# Shaping a helical minibinder to the loops of a ferredoxin

How can rigid helices fit a surface made of loops, where oily side chains lie beside polar histidines and backbone groups? That is the problem posed by this site on the non-heme iron oxygenase ferredoxin subunit from Calditrichota. All structures here are computed, and every verdict on binding comes from a predicted score for the interface, with nothing measured.

Target sequence: MGKWIEVAPEAEFTETVRVVEYDGEEIAVFRLEDGFYAINNICSHAEAPLAEGEVIDGCIVECPLHGAQFDIRTGQNLSFPAVVPVKSYPTKVENGIVYVEVED

Starting binder, 88 residues: SRHERHIRRLEELLKEIEKATTKEQAFAIAYEILEIMAAEGLKVEAVRRIIDQIERREDISLEEVKKLVTVALEALLEYVKEQLRASQ

A model of the two together, with the target as the first chain:
Amino acid sequence: MGKWIEVAPEAEFTETVRVVEYDGEEIAVFRLEDGFYAINNICSHAEAPLAEGEVIDGCIVECPLHGAQFDIRTGQNLSFPAVVPVKSYPTKVENGIVYVEVED
Amino acid sequence: SRHERHIRRLEELLKEIEKATTKEQAFAIAYEILEIMAAEGLKVEAVRRIIDQIERREDISLEEVKKLVTVALEALLEYVKEQLRASQ
């Protein structure tokens, strides 16, 4: 049970990532080859923004502070020192607008 | 509870890693992290593979290993605390 918040028009994703904030959470929304994916912007092992991280192989984001890697589509931690996944969020595109679902 | 035992052990390991003077001591702690992760239901195989790779490197310093292990311990401790709260 949640609500959809607007991220941006699909056309405005000229860069690969946008960050939105809801109720104290920062959510990084990535445009990948196969769609839009959203994960918590704050790396689970440090307070570093994943949106500023390097995207590797079009599907992995590397935390800028410690090099921890996460699967952008699922939030799954992929490399030490990341030992805990980050939260992932459903996304959708309606009428050319990208949305992310958050818990209300 | 299991979560409470893991929290206590993780807090002890944070003290142990600070005092570690050899890579062997630091990697022993890294492997214990895997045991606690598994007990908490977290996937370990990718993390184990990376720990194995780091252990084989000759060019990584003790201080760098201690930093990585410390970061992992802190993250796991916070996760288990969240699991304890969720279980109440």

At the start, binder helix 2 meets target Val83, helix 3 meets target Ser79 and Phe80, and helix 4 spans target His45, His66, Phe80, Pro81, Val83 and Val84. Each step mutates the incumbent, the best design so far, and is compared with it. Residues belong to the binder unless marked as the target's.

## Step 1: Val47→Tyr and Ala75→Ile

What do larger side chains on helices 3 and 4 do?

Result: The variant is predicted to bind worse. Val47 lies against target Phe80 and Ala75 against target His45, but the variant cannot be placed reliably. Crowding at either position is a possible cause.

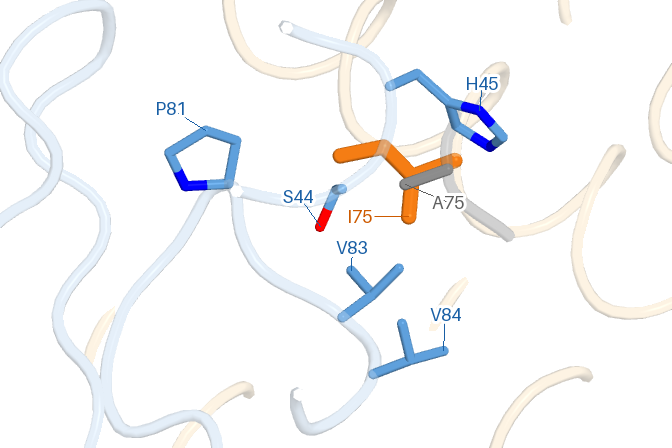
Ala75→Ile, with the old side chain gray, the new one orange, and target residues including His45 and Val83 blue. Dashes in these pictures mark polar contacts in a single prediction; some don't hold up in repeat predictions, and the text doesn't count them.

## Step 2: Ile51→Leu, Lys67→Glu and Ala75→Gly

How does a charge reversal fare alongside two smaller changes?

Result: A predicted gain makes this the incumbent. On helix 4, Glu67 hydrogen-bonds to target His66, which lysine only grazes, while Gly75 gives up the packing on target His45. Leu51 keeps helix 3 against target Phe80. A carboxylate suits a histidine donor, though its contribution is not isolated.

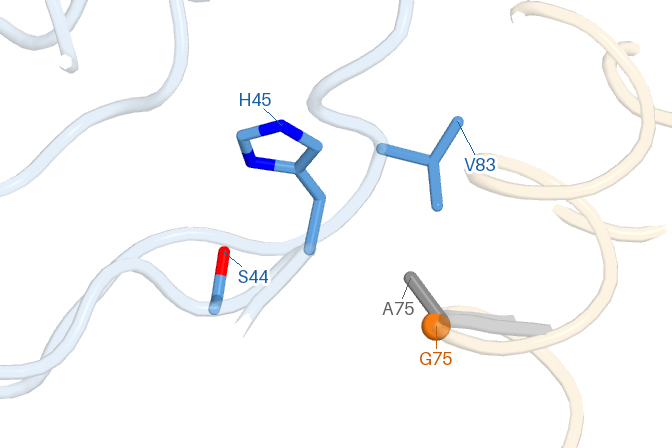
Ala75→Gly near target Ser44, His45 and Val83.

## Step 3: Leu68→Gln and Val71→Ala

What follows when helix 4 becomes less hydrophobic?

Result: The predicted loss is large. Leu68 covers target Phe80 and Pro81, and Val71 meets target His45, His66 and Pro81. No dependable pose remains, perhaps because an amide and a methyl cover these rings poorly.

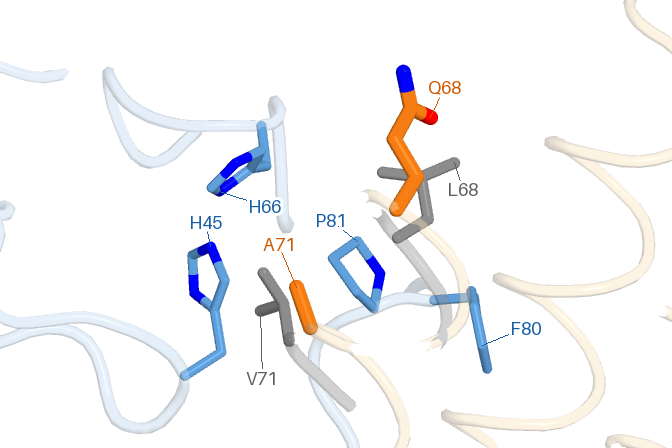
Leu68→Gln and Val71→Ala laid onto the earlier pose, with target His45, His66, Phe80 and Pro81.

## Step 4: Glu67→Ser, Ala72→Trp and Leu76→Tyr

How does helix 4 respond to a serine and two aromatics?

Result: This is a much poorer predicted binder, with an uncertain placement. Serine may be too short for Glu67's bond to target His66, and tryptophan may overfill Ala72's space against target Phe80 and Pro81. Leu76 only brushes target Val83 in the incumbent.

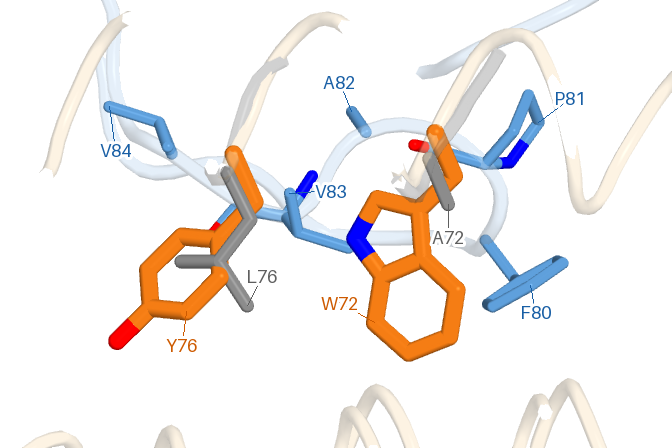
Ala72→Trp and Leu76→Tyr laid onto the earlier pose, along target Phe80 through Val84.

## Step 5: Lys43→Leu and Val69→Tyr

What comes of removing a loop charge and adding a ring to helix 4?

Result: The pair is predicted to be very harmful. Lys43 skims target Gln76, whereas Val69 rests on target Phe80. Tyrosine could crowd that ring, but the variant offers no trustworthy pose to check.

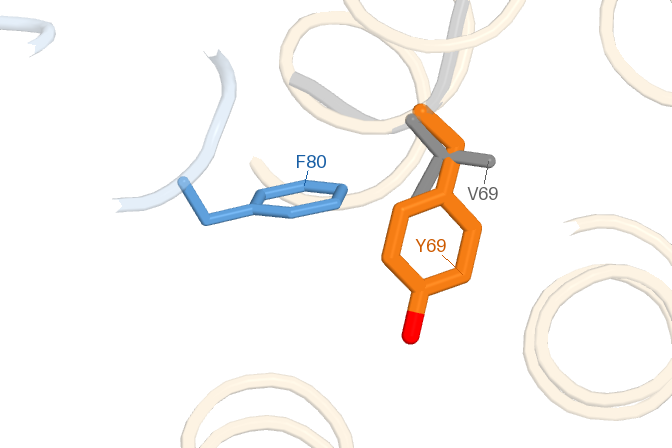
Val69→Tyr beside target Phe80.

## Step 6: Val71→Leu

Does one extra carbon on helix 4 matter?

Result: Leucine is superior by the score and joins the incumbent. Like valine, it touches target His45, His66 and Pro81, and its longer reach may fit these rings better. Elsewhere Leu34 gains contact with target Phe80, Lys43 with target Gln76 and Val47 with target Leu78, while Leu68 eases off target Phe80.

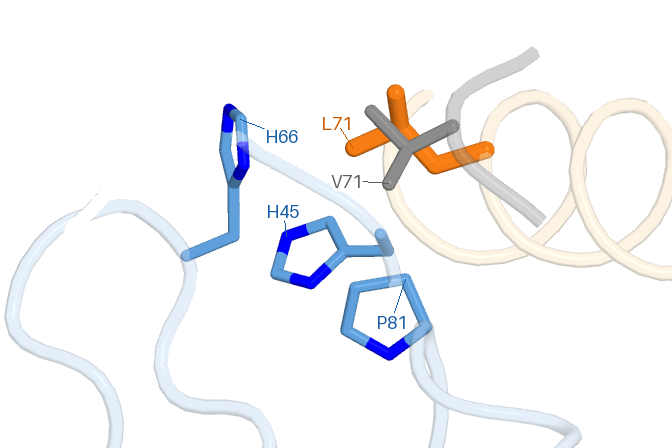
Val71→Leu with target His45, His66 and Pro81.

## Step 7: Met37→Ile and Leu68→Val

What is the effect of branching closer to the backbone?

Result: The variant is predicted to bind far worse and has no reliable pose. Met37 on helix 2 reaches target Val83, while Leu68 lightly touches target His66, Phe80 and Pro81. Both replacements are shorter and less suited to helices, which may contribute.

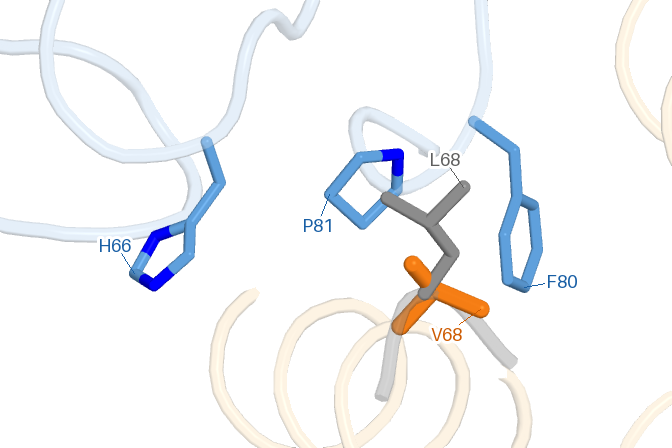
Leu68→Val near target His66, Phe80 and Pro81.

## Step 8: Ala72→Leu

How does a larger aliphatic side chain fare here on helix 4?

Result: This mutation alone brings a large predicted loss. Alanine's methyl sits against target Phe80, and with leucine the placement becomes uncertain. Together with the tryptophan variant, this suggests a tight space.

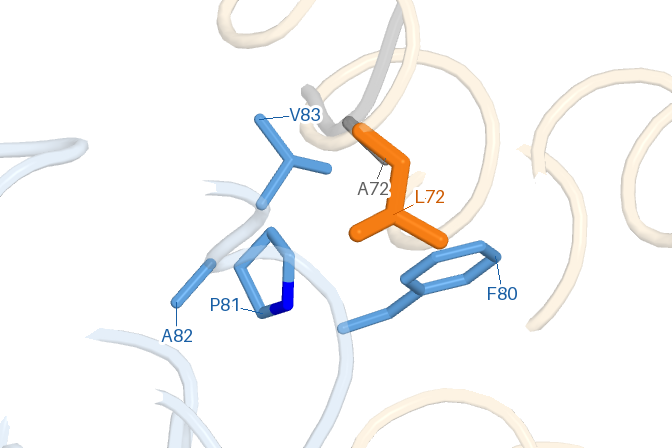
Ala72→Leu laid onto the earlier pose, with target Phe80 through Val83.

## Step 9: Leu34→His and Ala72→Gly

What if position 72 shrinks while helix 2 gains a polar ring?

Result: The variant is far inferior by the score. Both original residues touch target Phe80, and no convincing pose survives their replacement. Lost nonpolar cover is plausible, as is a helix loosened by glycine.

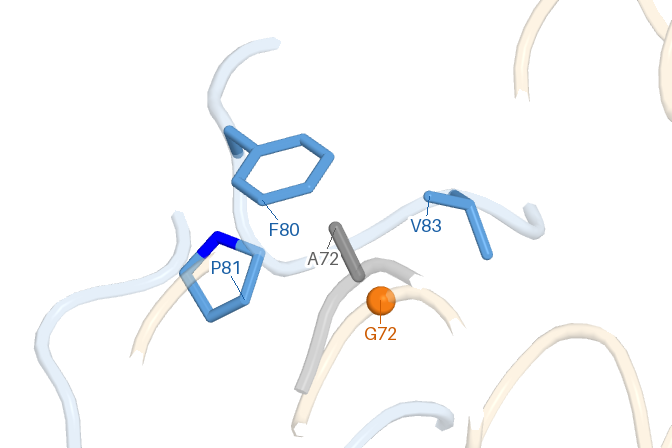
Ala72→Gly beside target Phe80, Pro81 and Val83.

## Step 10: Val47→Met and Tyr79→Phe

What do a longer side chain on helix 3 and a missing hydroxyl on helix 4 change?

Result: Together they are predicted to be harmful. Met47 still meets target Leu78, Ser79 and Phe80, and Phe79 still meets target Val84. Ala46 loses its contact with target Leu78, but otherwise the contacts explain little.

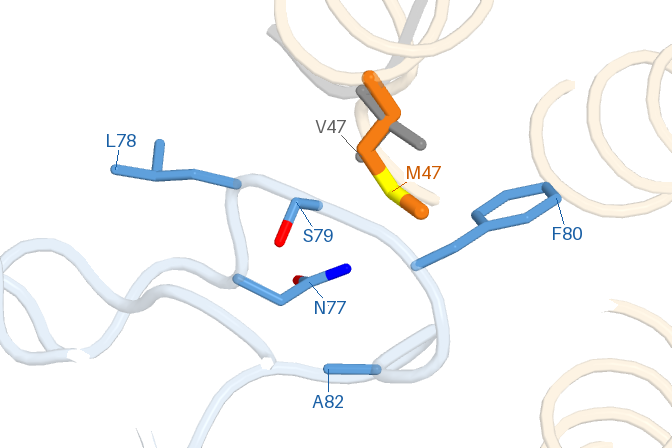
Val47→Met near target Leu78, Ser79 and Phe80.

## Step 11: Met37→Val and Val47→Phe

How does shifting bulk from helix 2 to helix 3 play out?

Result: A much poorer predicted binder emerges, without a dependable pose. Valine may fall short of Met37's partner, target Val83. Phenylalanine may also be too large for Val47's place along target Leu78 to Phe80.

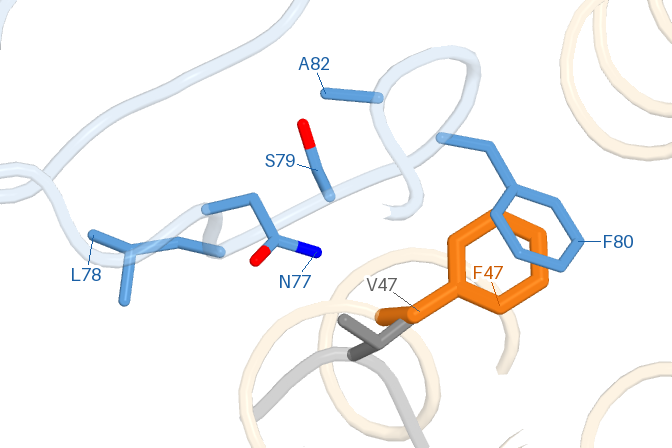
Val47→Phe laid onto the earlier pose, near target Leu78, Ser79 and Phe80.

## Step 12: Leu34→Tyr and Ala46→Leu

What happens when helices 2 and 3 both gain bulk?

Result: The predicted loss is large. Leu34 contacts target Phe80 and Ala46 contacts target Leu78. Either replacement could obstruct that loop, though the variant's placement is too uncertain to tell.

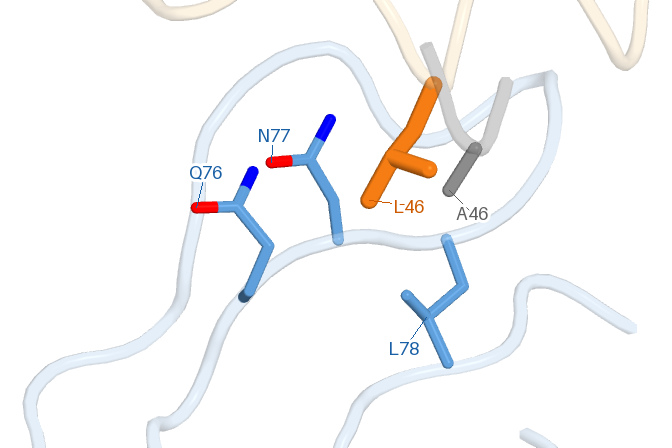
Ala46→Leu with target Gln76, Asn77 and Leu78.

## Step 13: Ala39→Gly, Ala46→Asp and Leu71→Ile

How does leucine's isomer fare alongside a glycine and an acid?

Result: The variant is inferior by the score. Ile71 keeps target His66 and Pro81 but loses target His45, possibly because it branches earlier. Asp46 still touches target Leu78, placing a charge by an oily group. Position 39 on helix 2 has no steady target contact either way.

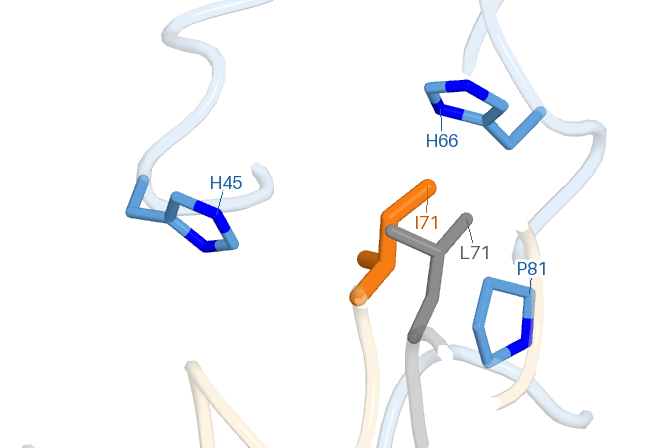
Leu71→Ile with target His45, His66 and Pro81.

## Step 14: Ala46→Ser, Ile54→Leu and Leu71→Val

What does restoring Val71 do when helix 3 also changes?

Result: The design is predicted to bind worse. Ser46 adds a hydrogen bond to the backbone of target Leu78, and position 54 makes no lasting target contact. Val71 keeps leucine's partners, but Ile33 and Leu34 leave target Phe80. Step 6 makes valine a likely contributor to the loss.

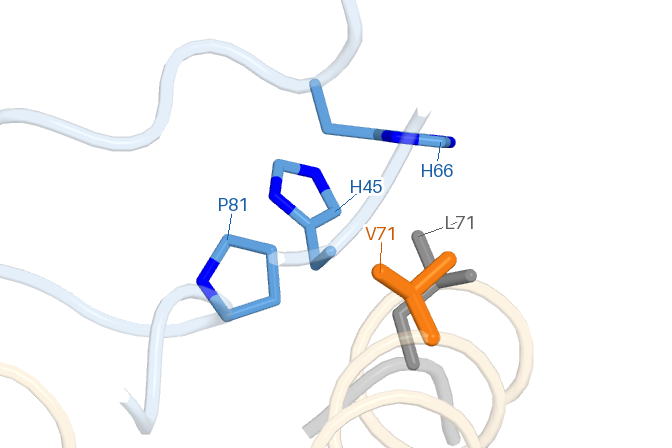
Leu71→Val with target His45, His66 and Pro81.

## Step 15: Val47→Met and Leu51→Met

How do two methionines affect helix 3?

Result: They are predicted to be very harmful. Both still touch target Phe80, but Met47 trades target Leu78 and Ser79 for target Val83. Flexible chains may fit less snugly, although the contacts hardly explain so large a loss.

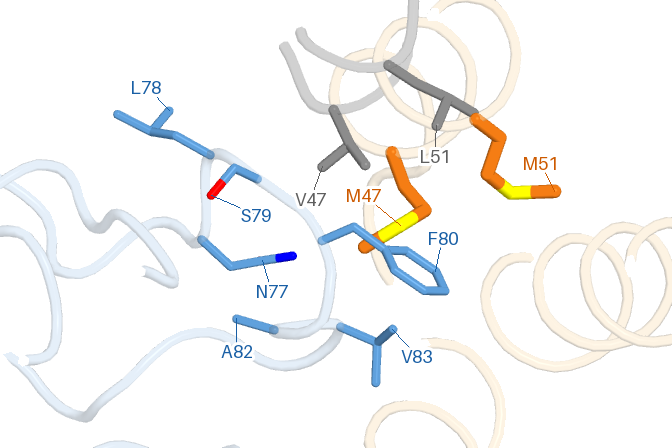
Val47→Met and Leu51→Met near target Leu78, Ser79, Phe80 and Val83.

## Step 16: Ile50→Ser and Gly75→Ala

What follows from a hydroxyl on helix 3 and a restored methyl on helix 4?

Result: This better predicted binder becomes the incumbent. Ile50 lies against target Leu78 and Ser79, whereas Ser50 keeps the latter contact and hydrogen-bonds to the backbone of target Phe80. Ala75 only grazes target Ser44, His45 and Val83, but may steady its helix. Ile54 now meets target Phe80, and Glu67 regains its bond to target His66. Neither mutation can be credited alone.

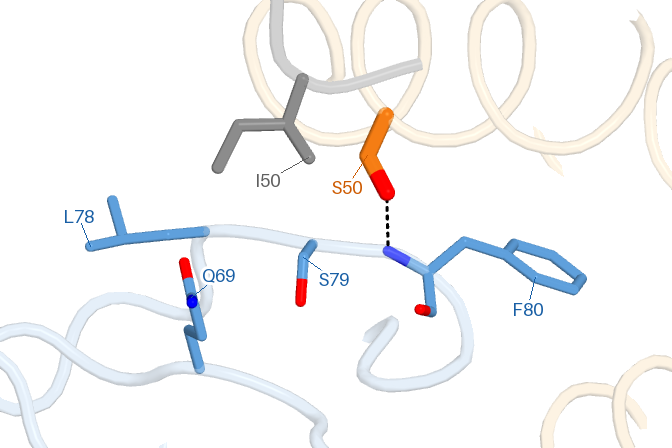
Ile50→Ser with target Gln69, Leu78, Ser79 and Phe80.

## Step 17: Ala30→Leu

What does a larger side chain do here on helix 2?

Result: Leucine is far inferior by the score. Like alanine it touches target Phe80, but Val69 loses that ring and Ala72 loses target Pro81. The added bulk may wedge the loop away from helix 4.

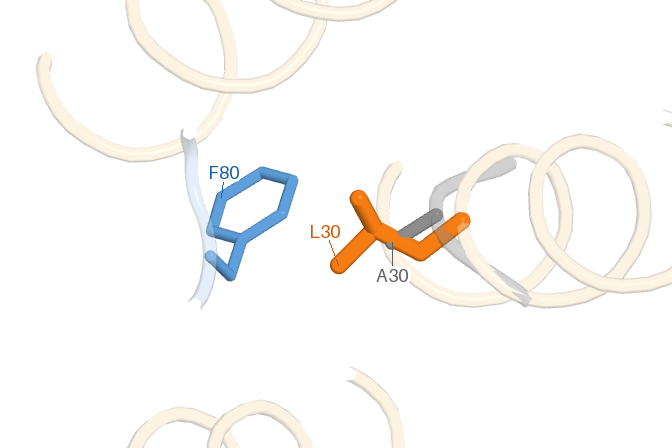
Ala30→Leu beside target Phe80.

## Step 18: Leu51→Pro

How does helix 3 respond to proline?

Result: The variant is predicted to bind much worse. Pro51 retains the contact with target Phe80, but Ser50 no longer rests on target Ser79, and Leu68 leaves target His66 and Phe80. Lacking a backbone NH, proline probably distorts the helix.

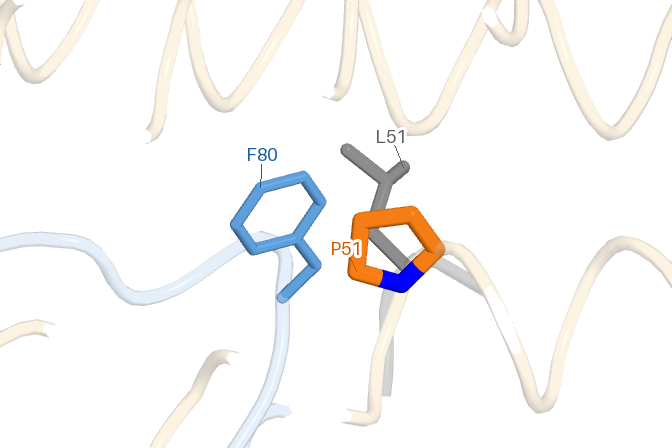
Leu51→Pro beside target Phe80.

## What this target wants from a binder

The best design is the incumbent from step 16, which differs from the start by Ile50→Ser, Ile51→Leu, Lys67→Glu and Val71→Leu. It is predicted to bind far better than the start, and its interface is modelled with confidence.

Final sequence: SRHERHIRRLEELLKEIEKATTKEQAFAIAYEILEIMAAEGLKVEAVRRSLDQIERREDISLEEVKELVTLALEALLEYVKEQLRASQ

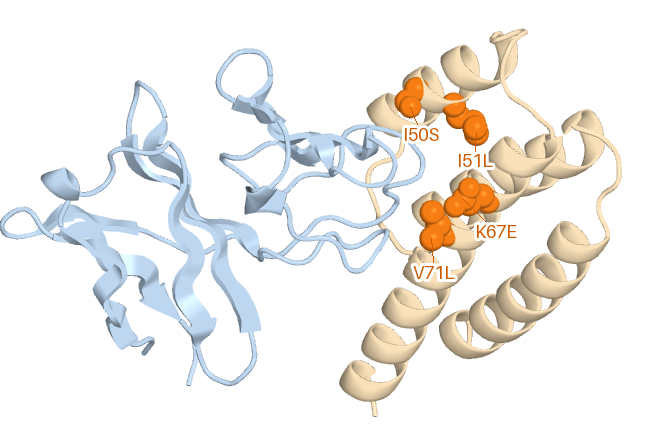
The final complex, with the target pale blue, the binder pale orange and side chains that differ from the start as orange spheres.

The predictions favor a closely fitted nonpolar pocket for target Phe80, lined by Ala30, Ile33, Val47, Leu51, Ile54, Leu68, Val69 and Ala72. Single mutations support keeping positions 30 and 72 small and avoiding proline at 51. Combined mutations suggest keeping valine at 47 and 69 and leucine at 68.

By the target histidines, the predictions favor leucine over valine at 71. At the edges, the best design retains Met37 against target Val83, Lys43 against target Gln76, Ala46 against target Leu78 and Tyr79 against target Val84.

The favored polar additions have hydrogen-bond partners, Glu67 with target His66 and Ser50 with the backbone of target Phe80, though neither is tested alone. The predictions weigh against added bulk or aromatic rings in the pocket, and against combinations that thin its nonpolar lining.